Interviewer: The target is the chi subunit of DNA polymerase III from Pseudomonadota: MGVPQVDFYILAGSVDAVRLKFACGIIEQAFLDGRRVLAWTDDAPQLDALDDLLWTFADRSFVPHEKLATDATSEAPVALVAGASPLPAGYDVLVNLGSRSAPADVAIERIVEIVDADDTRRRQGRERFREYRERGWTQQHHNIASET

The starting nanobody, numbered sequentially, is: QVQLQESGGGTVQPGGSLKLSCSAAPEIASSIDYMGWFRQAPGQEREFVAGIVWKRGRTYYADSVKGRFTISRDNAMNAVYLQMNSVKAEDTAVYYCAATARPSGGGYPKYANYWGQGTQVTVSS

The two are predicted to dock like this:
């Protein structure tokens, strides 16, 4: 059981809707590569926004997904969860859109962290980066130019 | 070249019913994992309508159609249906079938998306 690979994507703007749309692209690529994807938000409003956006964020995208309660199982290749409860098992990629760090015992190959220039999200992202570093996890950063 | 073929579109009165069908070409039919319906009205963005997980039959619906539309599948015919009941003027759109399937050969990417050409549904009083 190896440590997860953490990929931080650092967006230039501070508009959450733009950050969510970027996340949809990452989720789509992982899904098309045959990975099971878990997307994680802090609260239900953001989860609902992601759910709606993921259906139609790109012209010809079709990413099958469902929102899960924390203790449910899913037949969809992409699952969306909110809150602090234990994360469901059986996923290859965690896309973290929330404020919390991935659990130290998470059994996942890749963690995608999507942060932007919002002061709170940026500060919390730096805290998560430090926490993952203290755990000895491999991390990379990707700076994303502004998108119009 | 046609991988998904919609049929069943037409004109229907408000409150009426219509059933759409989508058939998958044999070349992709055995490898379909997911199917769904989308729609697009003139001047509007495309929106999700309904979806189904092929293997287990789990279904999903947009809030705007819950209780009125039903997606179903026929494994023997490699087809998906959209039963539209209690239709409203805002249901007027071109309806598109979509599928996610594993391309033959087992390469990457693991999945590909397929889209039909669309079928027009017009709700007119």

Designer: All structures and outcomes here are computed rather than measured, with binding judged from how the modelled interfaces score.

Interviewer: What does A98V/K110T do in CDR3?

Designer: It scores below the starting sequence, which remains the parent. Valine, like alanine, touches target F62. But K110 met target G34 and shared a backbone hydrogen bond with L32, whereas threonine only grazes L32. That loss may matter, though neither substitution is isolated.

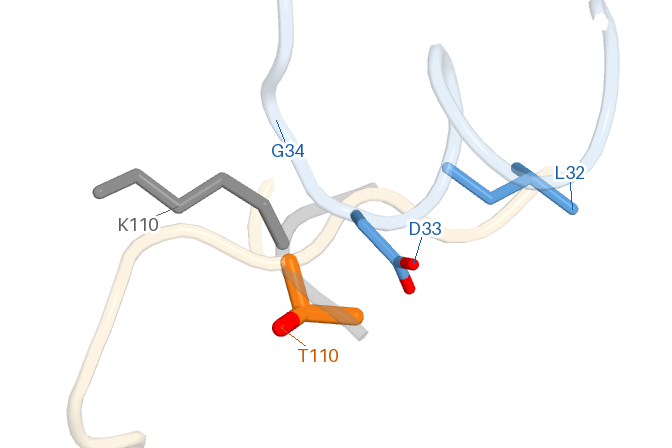
K110T is shown near target L32, D33 and G34, with the old side chain gray, the new one orange and target residues blue. In every panel, a dashed line is a polar contact in that particular model; the text follows the consensus of the predictions, so the two can differ.

Interviewer: And Y60F/N113Y, in CDR2 and CDR3?

Designer: This pair is predicted to bind better and becomes the parent sequence. N113 touched only target F62, while tyrosine also reaches L32 and S61 and hydrogen-bonds to E28. Binder F60 gives up tyrosine's hydrogen bond to target E66 but stays against it and adds A76. Either substitution could contribute.

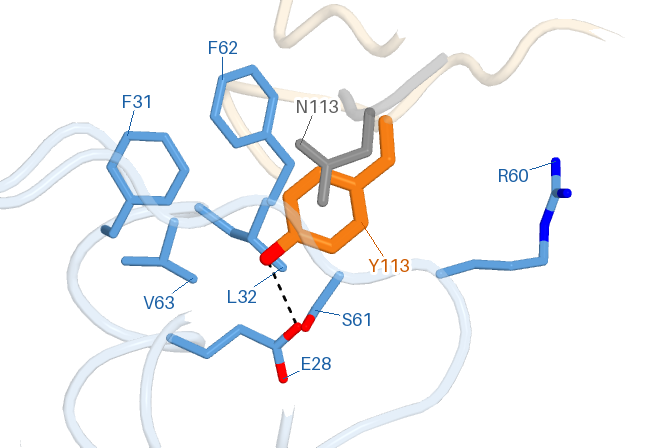
N113Y is shown with target E28, F31, L32, S61 and F62.

Interviewer: How does A98Y/Y111V fare in CDR3?

Designer: It is far less likely to bind, by the model, which finds no reliable placement for it. Tyrosine may crowd target F62 where alanine fitted, and valine may cover F31 and L32 less well than Y111 did.

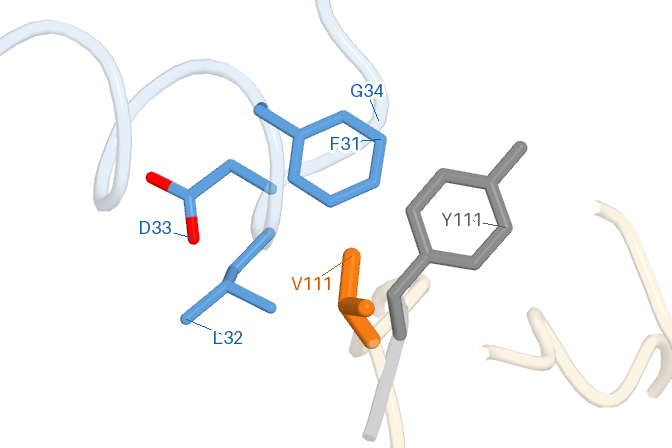
Y111V is overlaid on the parent's pose beside target F31, L32, D33 and G34.

Interviewer: What about R56L/Y111W, in CDR2 and CDR3?

Designer: It scores far below the parent sequence. Leucine still touches target E75 but cannot form arginine's salt bridge. Tryptophan keeps target F31 and loses L32, backbone hydrogen bond included. Either loss could be responsible.

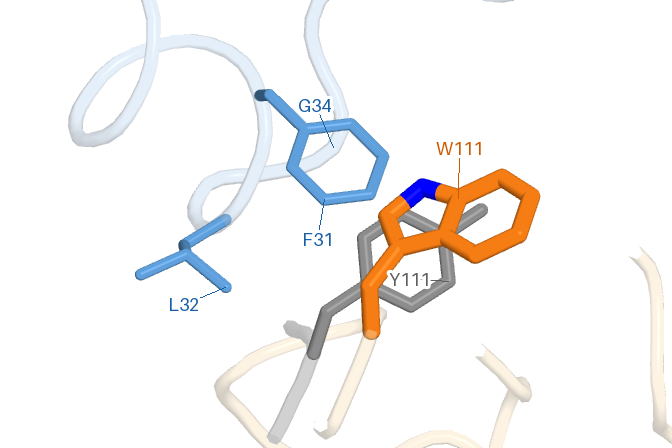
Y111W is shown with target F31, L32 and G34.

Interviewer: What happens with K55S in CDR2?

Designer: It scores about level with the parent sequence, which stays. Neither lysine nor serine makes steady contact with the target here, which probably explains the indifference.

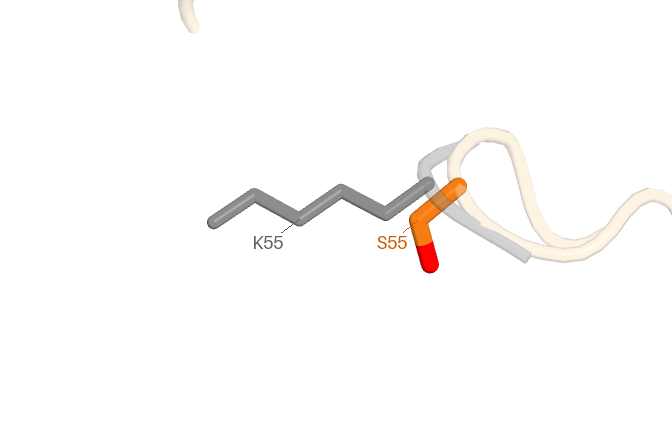
K55S is shown with no target residue close enough to draw.

Interviewer: And D33V/Y34L in CDR1?

Designer: The pair is superior by the score and is carried forward. Binder D33 had no steady partner, and valine brushes target P64. Leucine keeps tyrosine's contacts with target F62 and P64 but drops F31 and P77. Compact nonpolar side chains may suit this hydrophobic patch, although the contacts alone don't explain the gain.

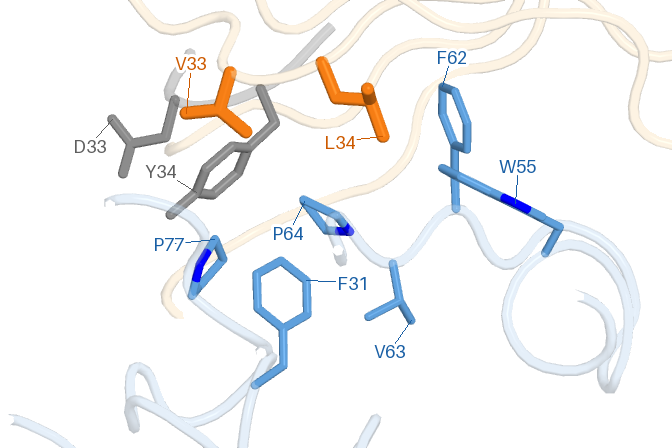
D33V/Y34L is shown with target F31, W55, F62, P64 and P77.

Interviewer: What comes of P109D/Y113S in CDR3?

Designer: Binding is predicted to be much worse, and the model cannot place this variant with confidence. P109 rested against target L32, an unwelcoming neighbor for a charge. Serine is probably too short to replace Y113, which covered target F31, L32 and F62 and hydrogen-bonded to E28.

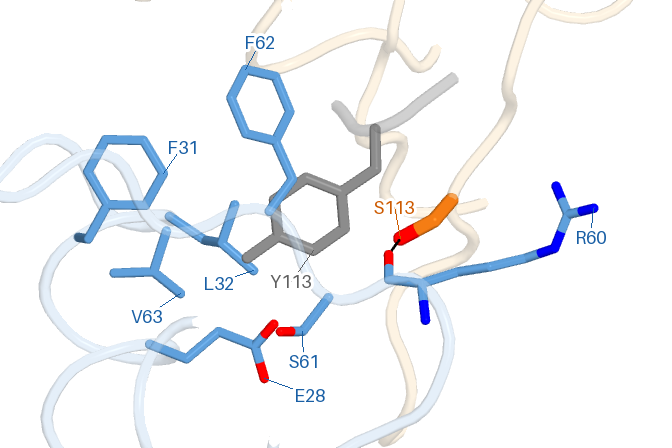
Y113S is shown with target E28, F31, L32, S61 and F62.

Interviewer: How about V53L in CDR2?

Designer: It is more likely to bind, by the model, and becomes the parent sequence. Valine had no steady contact, whereas leucine reaches target E75 and A76. Binder K55 gains a backbone hydrogen bond to E75, although R56 loses its salt bridge there. The extra length seems to settle CDR2 against this target loop.

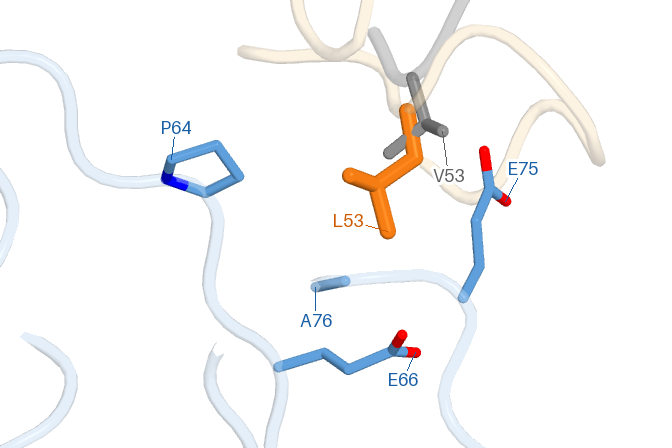
V53L is shown with target P64, E66, E75 and A76.

Interviewer: What does L53H/Y111F do, in CDR2 and CDR3?

Designer: It is far inferior by the score. The more polar histidine leaves target E75 and A76 and only skims F31, while binder K55 and R56 lose their backbone hydrogen bonds to E75. Phenylalanine touches target L32 instead of F31. The binder appears to have shifted, and either substitution could be the cause.

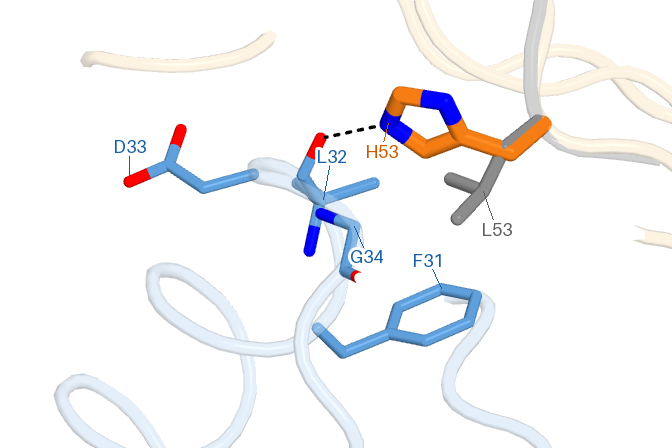
L53H is shown near target F31, L32, D33 and G34, with the old binder overlaid on the new pose.

Interviewer: And Y108D in CDR3?

Designer: Predicted binding is about unchanged, so the parent sequence stays. Tyrosine hydrogen-bonded to target Q29 and touched target D33, while aspartate finds no steady partner. Binder P109 and K110 also let go of target L32, so these contacts seem dispensable.

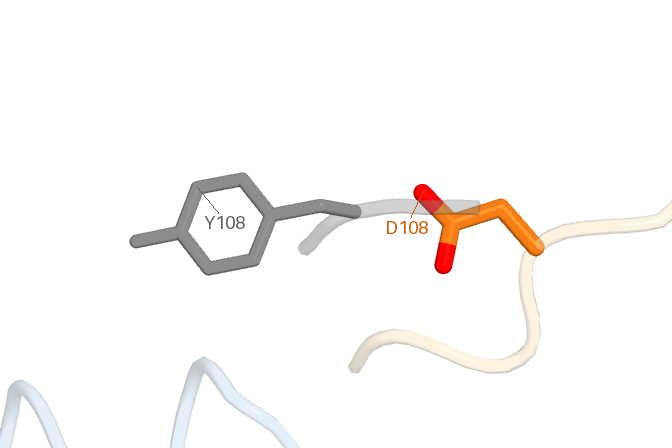
Y108D is shown with the old binder overlaid on the new pose and no target residue within drawing range.

Interviewer: What about L53I in CDR2?

Designer: It scores below the parent sequence. Isoleucine loses target E75 and hardly reaches A76. Backbone hydrogen bonds from binder K55 and R56 to E75 disappear, as does R58's bond to target K67. Isoleucine, like valine, branches next to the backbone, so shape probably matters as well as hydrophobicity.

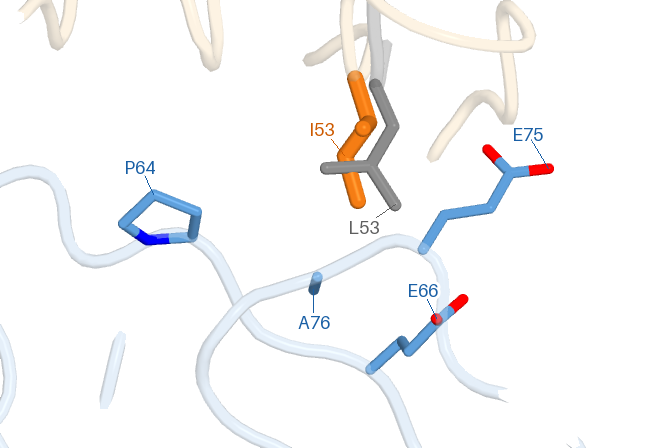
L53I is shown with target P64, E66, E75 and A76.

Interviewer: How does R58E fare in CDR2?

Designer: The model makes it much less likely to bind. Arginine formed a salt bridge with target E66 and a hydrogen bond to the K67 backbone. Glutamate holds no steady contact, and the binder docks differently, plausibly because E66 would repel it.

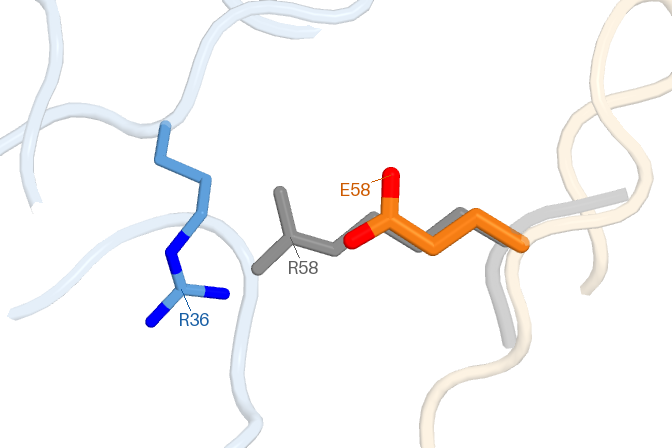
R58E is shown near target R36, with the old binder overlaid on the new pose.

Interviewer: And L34W/A98S, in CDR1 and CDR3?

Designer: This pair scores far below the parent sequence and has no dependable modelled arrangement. L34 fitted against target W55, F62 and P64, where tryptophan may be too bulky. Serine also brings a polar group to where A98 met F62.

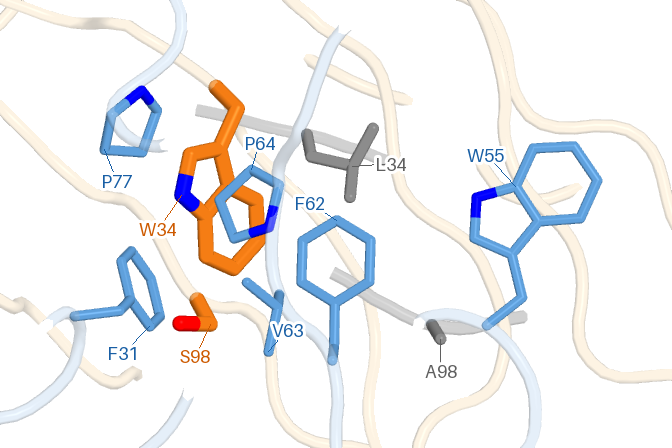
L34W/A98S is shown with target F31, W55, F62 and P64.

Interviewer: What happens with T100R in CDR3?

Designer: It is predicted to bind far worse. Its own contacts don't explain this, since arginine keeps threonine's hold on target F31, P64 and the F62 backbone. Elsewhere, binder R46 loses its salt bridge to target D59, binder E45 approaches that like charge, and L53 and R56 lose side-chain contact with target E75. The larger residue may tilt the binder.

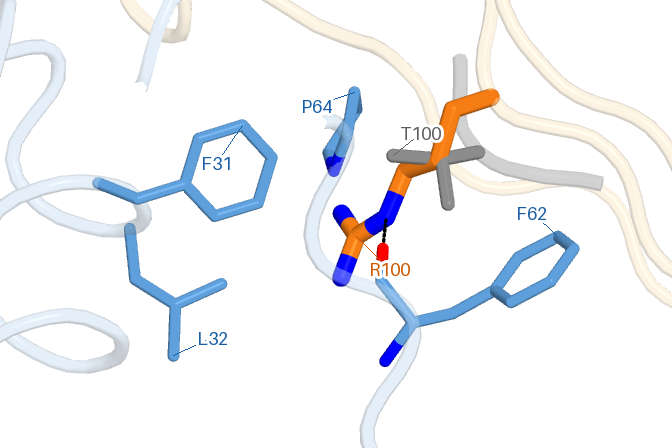
T100R is shown with target F31, L32, F62 and P64.

Interviewer: And Y108T/P109F in CDR3?

Designer: It scores about the same as the parent sequence and is not kept. Threonine loses tyrosine's contacts with target Q29 and D33, and phenylalanine trades proline's contact with target L32 for a glancing one with G34. Binder K110 detaches too. As with Y108D, this stretch appears tolerant.

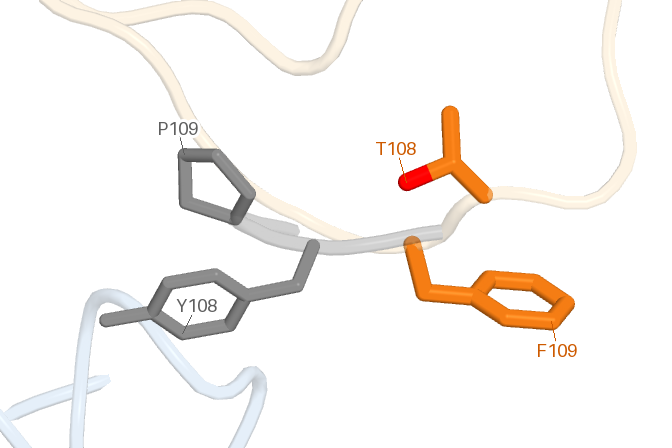
Y108T/P109F is shown with the old binder overlaid on the new pose and no target residue near enough to draw.

Interviewer: Which design comes out best overall?

Designer: The one carrying D33V/Y34L/V53L/Y60F/N113Y, which scores far above the start and has a confidently predicted interface: QVQLQESGGGTVQPGGSLKLSCSAAPEIASSIVLMGWFRQAPGQEREFVAGILWKRGRTFYADSVKGRFTISRDNAMNAVYLQMNSVKAEDTAVYYCAATARPSGGGYPKYAYYWGQGTQVTVSS

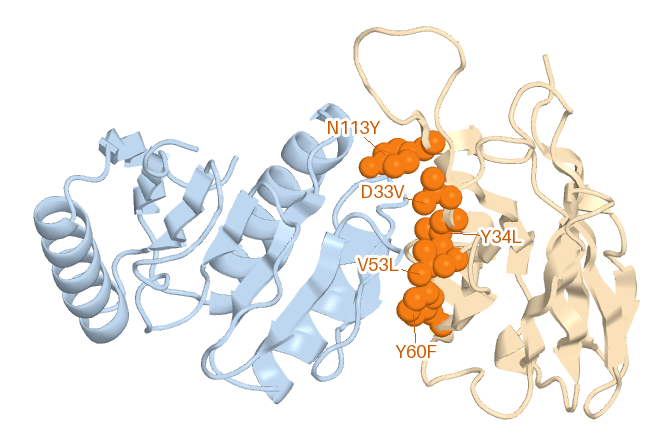
The final complex has the target in pale blue, the binder in pale orange and the substituted side chains as orange spheres.

Interviewer: What does this target want from a binder?

Designer: The predictions favor covering its hydrophobic patch of F31, W55, F62 and P64 with compact binder residues, V33, L34, A98 and T100, flanked by the aromatics F38, F48, F60, Y111 and Y113. The last also hydrogen-bonds to target E28. In CDR2, they favor leucine at 53 against target E75 and A76, and a positive charge at 58 facing target E66. Binder positions 55, 108 and 109 look more forgiving.

They argue against glutamate at binder position 58, arginine at 100, and valine or isoleucine at 53. Replacing A98 or Y111, shrinking Y113 and putting tryptophan at 34 also look risky, though each appears only alongside another substitution.